Interface replacements in a minibinder against a staphylococcal VOC family protein

The target is a VOC family protein from Staphylococcus.

Target sequence: MKFSPYLQLNGDTKEAIEFYENVFGARKLGVMTFGDIPTSPDFPLPPNVDHLVAHASIEIDGSTIMLADTFPGQPSEEGNLVIICITLDDKEQAHEIFEALAEDGQVEMPIAETSFSPAFGVVKDKFGVRFQIYTELNE

Starting minibinder sequence: SKKYRKKSKKIAKRLKKFLKKNKGFFTKKEIKAYSKVFKKIPKSKDPEELQLLYLLGALLDMDDEEDEFKAGVIHHLGRFMISLYKKNHGL

In silico complex, binder last:
């Protein structure tokens, strides 16, 4: 049994994948747009959906994140119930990732030392995805 | 249109077979819900419902794609198609 986040974004999944490749060193496992599916001229897709991601999967250190773009008429909304926790063992890397995620995003809890972590913080990135940075105590 | 209706019925059968073959990626409830809508769409007069069904048929014809990846696309569009069908038919 495996748990994987599935991010349903509002048309910017390609940009999000590139961003996560830069921030996390994510590797594409696969990306399919609606335009990649060979349709008949008799049943064309609506205009401006060819570039939208129908399904994608990326890998980060053995963890998988799935992504897709919402289809027109089904916008996703940001919630506050779920946060993706990033667990690290290097506080300098934690600061670098946090600062990169904060670019055009919103810092909810500034990254800092706490009683339980050398570097801990909460940030919402520019796509509305919320991350908790947690650096493990004591190598 | 008669030609397109026959082809769309065949696509719905192929999709049901794909769902049952890939039970590791679909729950029993999902197989039932998706199969029900895929079976009803061939009789629809709504062009968008037919377009989406044909899109999924074209997806199944992609021999170089893994079944897990196709299942991801079917989950994404299958949820939308259920919502669209209910909206268009007053359900």
């Amino acid at each position: 049994m495996k748990f994987s986040p599935y991010l349903q974004l509002n048309g910017d999944t390609k940009e999000a994948i590139e961003f996560y490749e830069n921030v996390f060193g994510a590797r594409k496992l696969g990306v399919m747009t609606f335009g990649d599916i060979p349709t008949s001229p008799d049943f064309p897709l609506p205009p401006n959906v060819d570039h939208l991601v129908a399904h994608a999967s990326i890998e980060i250190d053995g963890s998988t994140i799935m992504l897709a773009d919402t289809f027109p008429g089904q916008p996703s909304e940001e919630g506050n119930l779920v946060i993706i926790c990033i667990t690290l063992d290097d506080k300098e890397q934690a600061h670098e990732i946090f600062e990169a995620l904060a670019e055009d995003g919103q810092v909810e809890m500034p990254i800092a030392e706490t009683s339980f972590s050398p570097a801990f913080g909460v940030v919402k990135d520019k796509f509305g995805v919320r991350f908790q940075i947690y650096t493990e105590l004591n190598e | 249109s008669k030609k397109y209706r026959k082809k769309s019925k065949k696509i719905a059968k192929r999709l049901k077979k794909f769902l049952k073959k890939n039970k590791g990626f679909f729950t029993k409830k999902e197989i039932k819900a998706y199969s029900k809508v895929f079976k009803k769409i061939p009789k629809s007069k709504d062009p968008e419902e037919l377009q989406l069904l044909y899109l999924l048929g074209a997806l199944l014809d992609m021999d170089d794609e893994e079944d897990e990846f196709k299942a991801g696309v079917i989950h994404h569009l299958g949820r939308f198609m259920i919502s669209l069908y209910k909206k268009n038919h007053g359900l």

All structures and effects on binding described here are computed estimates, presumably reasonable, and none is a measurement.

(1) For binder replacement A58V, the predicted direction of binding is downward. In the starting design, which serves as the first baseline, A58 lies in helix 3 and only grazes target I37 and P38. With valine there, the complex cannot be modelled reliably. A branched side chain may need more room than this target loop leaves beside the helix. The baseline is unchanged.

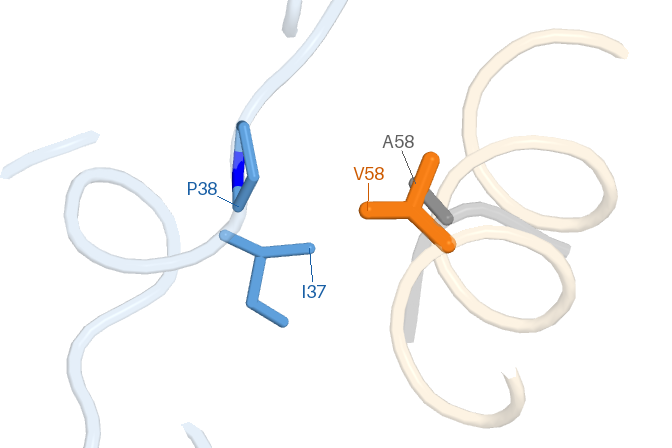
Binder replacement A58V, with the old side chain in gray, the new one in orange and target I37 and P38 in blue. Only one of the repeated predictions is pictured each time, with dashes for its possible hydrogen bonds; the discussion ignores those that don't recur across predictions.

(2) Following Y4I, F69W and G72Q, the binder is expected to hold the target about as tightly as the baseline does. In helix 1, isoleucine keeps the contact of Y4 with target F43 but loses target D42, hydrogen bond included. In helix 4, F69 lies against target G30, V31, M32 and H55, and tryptophan exchanges V31 and M32 for target A56. Q72 rests on target H55, which glycine only brushes, while binder M62 loses target M32. These gains and losses may offset one another. None of the replacements is kept.

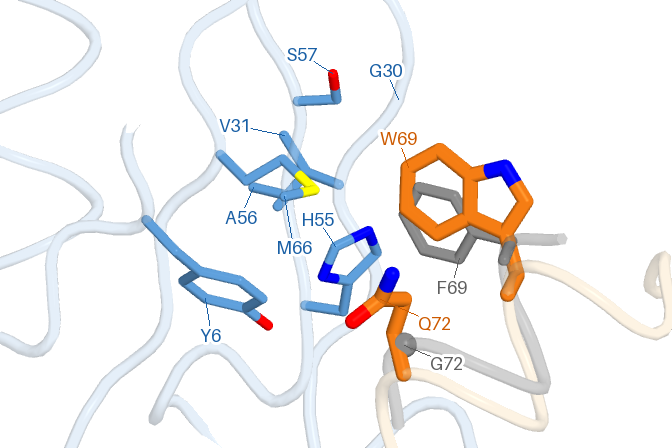
F69W and G72Q, shown with target Y6, G30, V31, H55 and A56.

(3) In the variant carrying F69Y, L77A and R79K, the modelled interaction is greatly weakened. All three lie in helix 4, and no dependable placement of the binder results. In the baseline, L77 meets target F34 and F71, whereas R79 hardly reaches target Q8. Shortening the leucine probably removes useful nonpolar contact, and the hydroxyl of Y69 may be hard to accommodate against the target strands, but these effects cannot be separated. The variant is set aside.

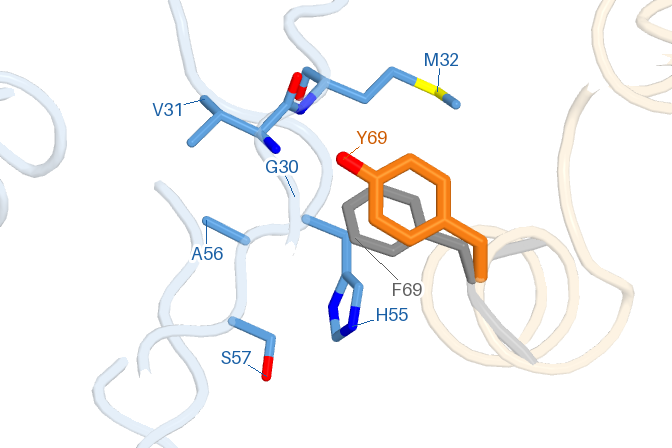
F69Y laid onto the baseline pose, with target G30, V31, M32 and H55.

(4) Relative to the baseline, R79N seems to leave predicted complex formation unaffected. The arginine makes only marginal contact with target Q8, and the shorter, neutral asparagine has no persistent partner on the target. Neither length nor positive charge appears to matter much here. The baseline keeps R79.

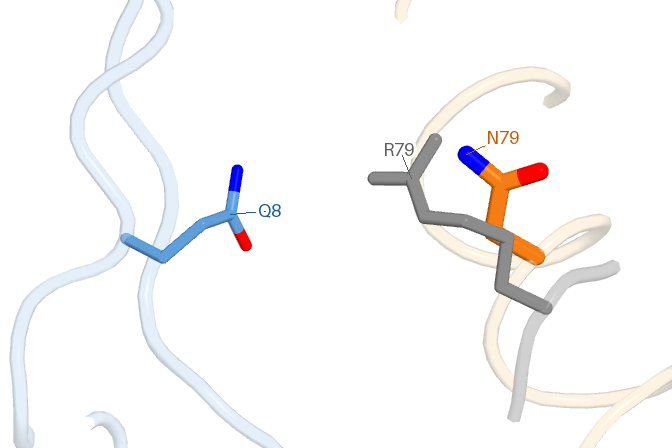
R79N, shown beside target Q8.

(5) For E65M, F69Y and F80Y together, computed binding moves downward. In the baseline, loop residue E65 lies against target M32, and F80 in helix 4 meets target F71 and Q74. The variant's position on the target is too uncertain to assign new contacts. It shares F69Y with variant 3, which casts suspicion on the added hydroxyl, although neither variant isolates it. Nothing is carried forward.

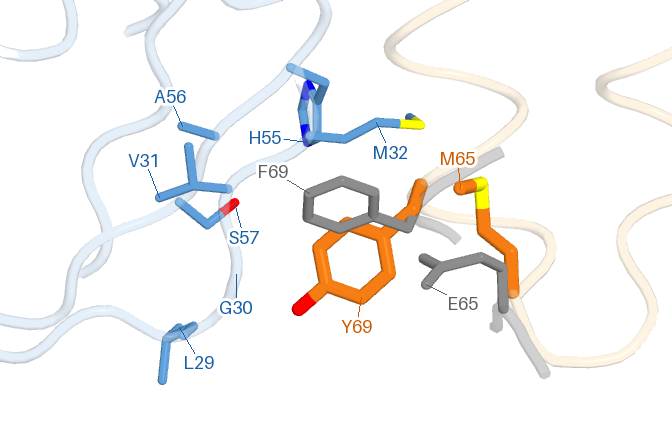
F69Y and E65M, shown with target L29, G30, V31, M32 and H55.

(6) Following R79Y, predicted affinity stays about level with the baseline. Tyrosine forms no lasting contact in place of the arginine's faint one with target Q8. Elsewhere, binder Q51 shifts from target F43 to P46, and binder L77 loses target F71. Together with variant 4, this suggests that position 79 lies outside the working interface. The replacement is not adopted.

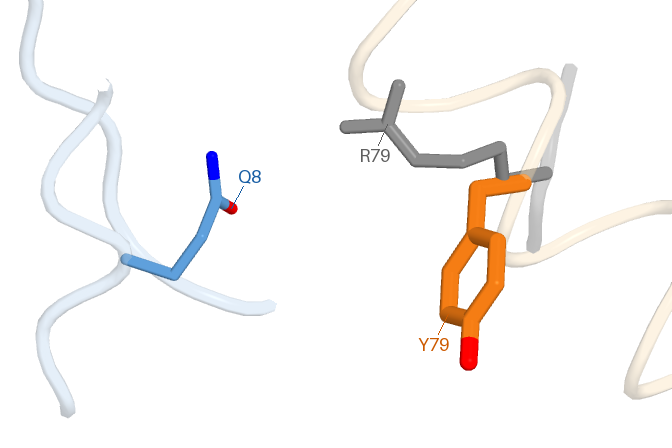
R79Y, shown beside target Q8.

(7) In the Y4I variant, the modelled interaction is preserved. As in variant 2, isoleucine stays against target F43 and gives up both the contact and the hydrogen bond with target D42. Binder Q51 and L77 shift as they do in variant 6. The hydrogen bond seems to add little, perhaps because water can satisfy the same polar groups. The baseline stands.

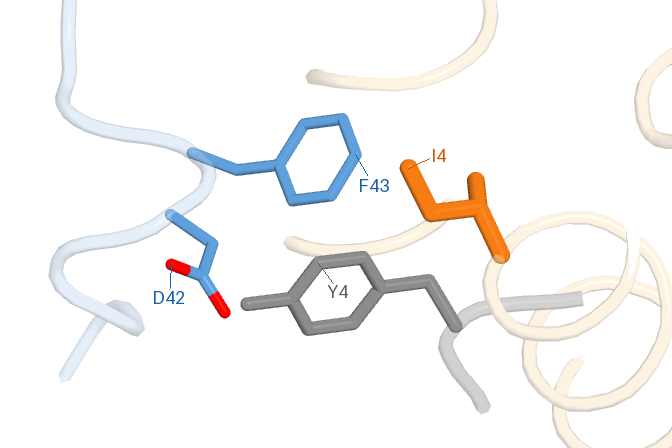
Y4I, shown with target D42 and F43.

(8) Relative to the baseline, E48R, Y54D and H76S are together predicted to disfavor complex formation. In baseline helix 3, E48 skims target F71 and Y54 rests on target F43. In helix 4, H76 fits against target A54 and A68 and forms a hydrogen bond to the backbone of target D69. The variant yields no trustworthy bound arrangement. Exchanging two rings for short polar side chains plausibly strips away contact surface, though no single replacement can be blamed. All three are dropped.

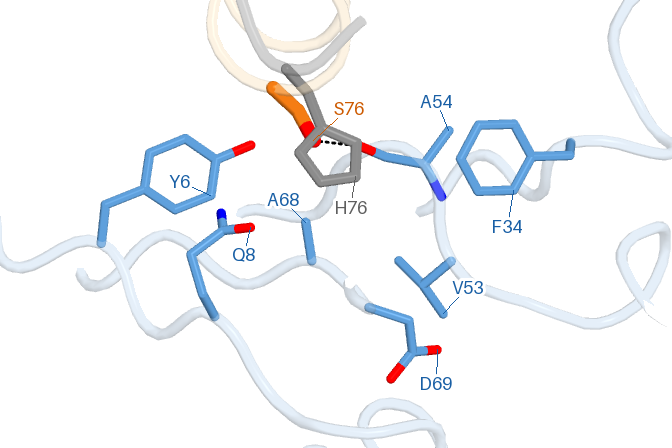
H76S, shown with target residues including F34, A54, A68 and D69.

(9) For Q51R, predicted binding shows no clear movement either way. This helix 3 glutamine touches target F43 and forms a hydrogen bond to the backbone of target P44. Arginine retains only the F43 contact, so this hydrogen bond also appears dispensable. Q51 remains in the baseline.

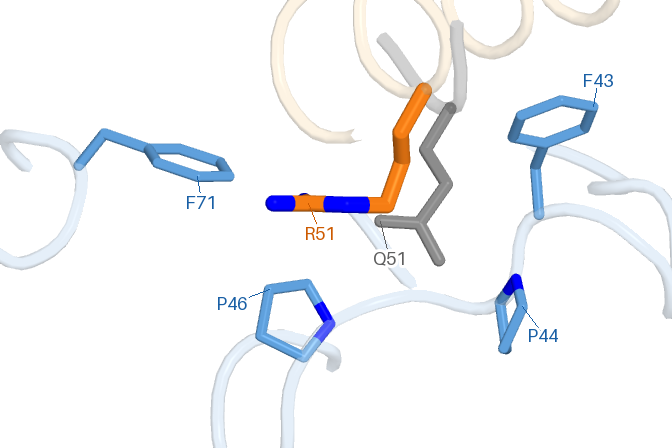
Q51R, shown with target F43, P44, P46 and F71.

(10) Following F69L, the binder is expected to bind the target more tightly. Leucine keeps the phenylalanine's contacts with target V31 and M32 and gives up target G30 and H55. Binder V73 now reaches target M32, while binder Q51 loses target F43 and binder L77 loses target F71. A smaller aliphatic side chain may let helix 4 settle more comfortably on the target strands, although the contacts alone do not explain the gain. F69L enters the baseline.

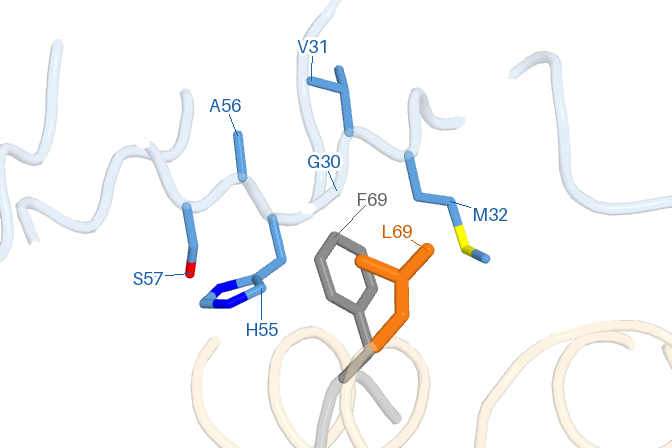
F69L, shown with target G30, V31, M32 and H55.

(11) In the M62F variant, the computed interaction is much weaker than in the new baseline. M62, in the loop between helices 3 and 4, nestles among target M32, I37 and P38. With phenylalanine, the binder has no well-defined placement. Both residues are hydrophobic, so shape is the likely cause: flexible methionine can follow a surface that a rigid ring cannot. M62 is retained.

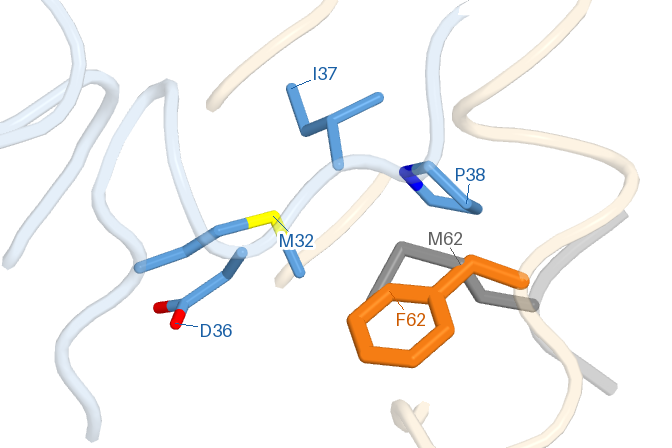
M62F, shown with target M32, D36, I37 and P38.

(12) Relative to the baseline, which now carries L69, A58V again seems to disfavor the modelled complex. Alanine lies at the edge of contact with target I37, P38 and T39. Valine presses directly on I37 and P38, but binder M62 loses target M32. The added bulk may prop the surfaces apart, so that closer contact at one position costs contact nearby. The baseline keeps A58.

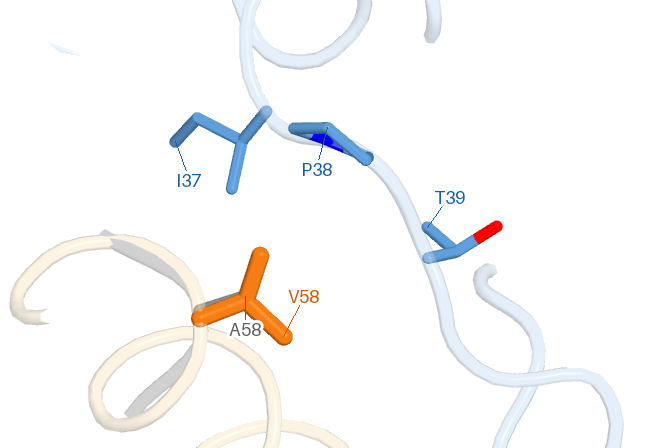
A58V, shown with target I37, P38 and T39.

(13) For Y4L, Y54P and E65F together, the predicted direction is downward. L4 and P54 still touch target F43, and F65 still touches target M32. Binder A58 gains contact with target P38, but the hydrogen bonds from binder positions 4 and 51 to target D42 and P44 disappear. Each of those bonds is lost without evident penalty in earlier variants. Proline, which lacks the amide hydrogen needed within a helix, may instead distort helix 3, though its effect is not isolated. The variant is not kept.

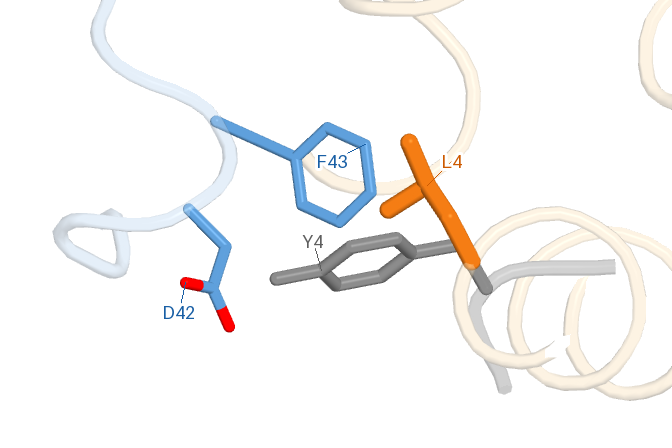
Y4L, shown with target D42 and F43.

(14) Following A58G, the binder is predicted to bind far more tightly. Glycine, like alanine, only grazes target I37 and P38, and the new contacts arise around it. Binder Q51 regains target F43, binder Y54 reaches target S40, and binder M62 adds target D36. Removing the methyl group probably lets helix 3 approach this stretch of the target, enough to outweigh glycine's low helix propensity. This reading also fits both A58V results. A58G joins F69L in the baseline.

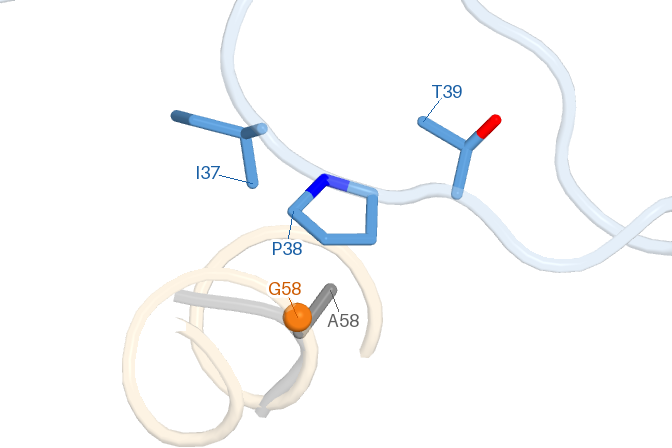
A58G, shown with target I37, P38 and T39.

(15) In the L59Y variant, the modelled interaction is sharply weakened. L59 in helix 3 sits against target M32 and I37, two nonpolar residues that binder M62 also contacts. No reliable complex is obtained with tyrosine. Its longer ring and polar hydroxyl probably suit this closely fitted hydrophobic patch poorly. L59 stays.

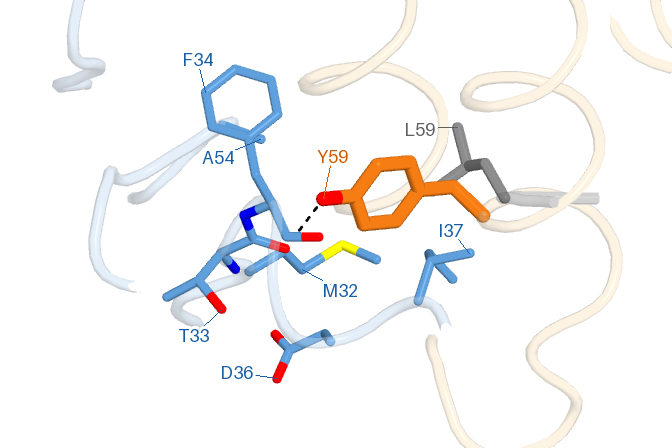
L59Y, shown with target residues including M32, F34 and I37.

(16) Relative to the baseline, Y4I, E65V and F80Y together seem to favor predicted complex formation. I4 keeps target F43 and releases target D42. V65 takes over the glutamate's contact with target M32, and Y80 keeps target F71 and Q74 while losing target G73. Binder H76 gains target F71, whereas binder Q51 and L52 lose target P46 and F71, respectively. Valine may suit a methionine neighbor better than a charged residue does, and tyrosine may suit the polar Q74. Y4I alone is neutral on an earlier baseline, which points toward the other two replacements without establishing either. All three are carried forward.

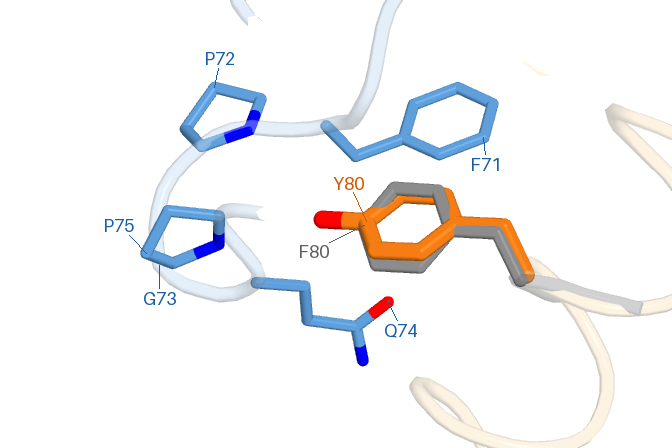
F80Y, shown with target F71, P72, G73, Q74 and P75.

(17) For G58P, expected binding moves downward. Proline bears directly on target P38, whereas glycine lightly brushes both that residue and target I37. It restores bulk where valine is also unfavorable, and it may bend helix 3 as well. The baseline keeps G58.

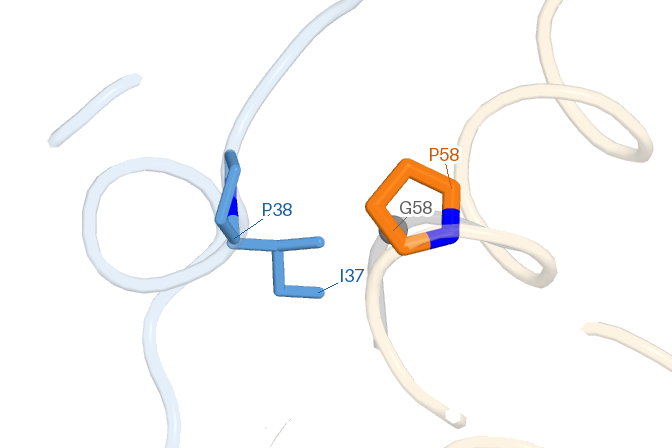
G58P, shown with target I37 and P38.

The best design overall is variant 16, which differs from the start by Y4I, A58G, E65V, F69L and F80Y. Its predicted binding is far better than that of the starting design, and its interface is modelled with confidence.

Final sequence: SKKIRKKSKKIAKRLKKFLKKNKGFFTKKEIKAYSKVFKKIPKSKDPEELQLLYLLGGLLDMDDVEDELKAGVIHHLGRYMISLYKKNHGL

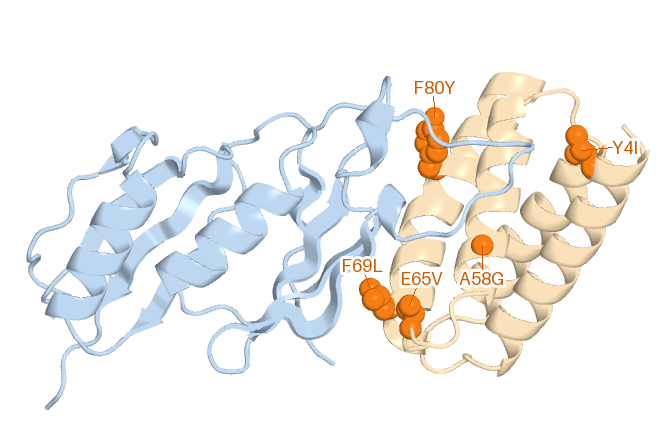
The whole final complex, with the target in pale blue, the binder in pale orange and the side chains that differ from the start as orange spheres.

The predictions favor a largely nonpolar, closely fitted surface built from binder helices 3 and 4 and the loop between them. Binder L55, L59, M62, V65, L69, V73 and L77 cover the patch around target M32, F34 and I37. Aliphatic or flexible side chains are preferred here, notably leucine at 59 and 69 and methionine at 62. At binder position 58, facing target I37 and P38, glycine is the best residue tried.

Rings flank this core in the favored design. Binder Y54 lies on target F43, binder H76 fits against target A54 and A68 while bonding to the D69 backbone, and binder Y80 meets target F71 and Q74, with binder S83 also hydrogen bonding to Q74. Their individual contributions are not isolated. Binder positions 4, 51 and 79 tolerate the single replacements tried.

The predictions argue against aromatic rings at binder positions 59 and 62 and against valine or proline at 58. With less certainty, because the evidence comes from combined replacements, they also discourage tyrosine at 69, aspartate or proline at 54, and shortening H76 or L77.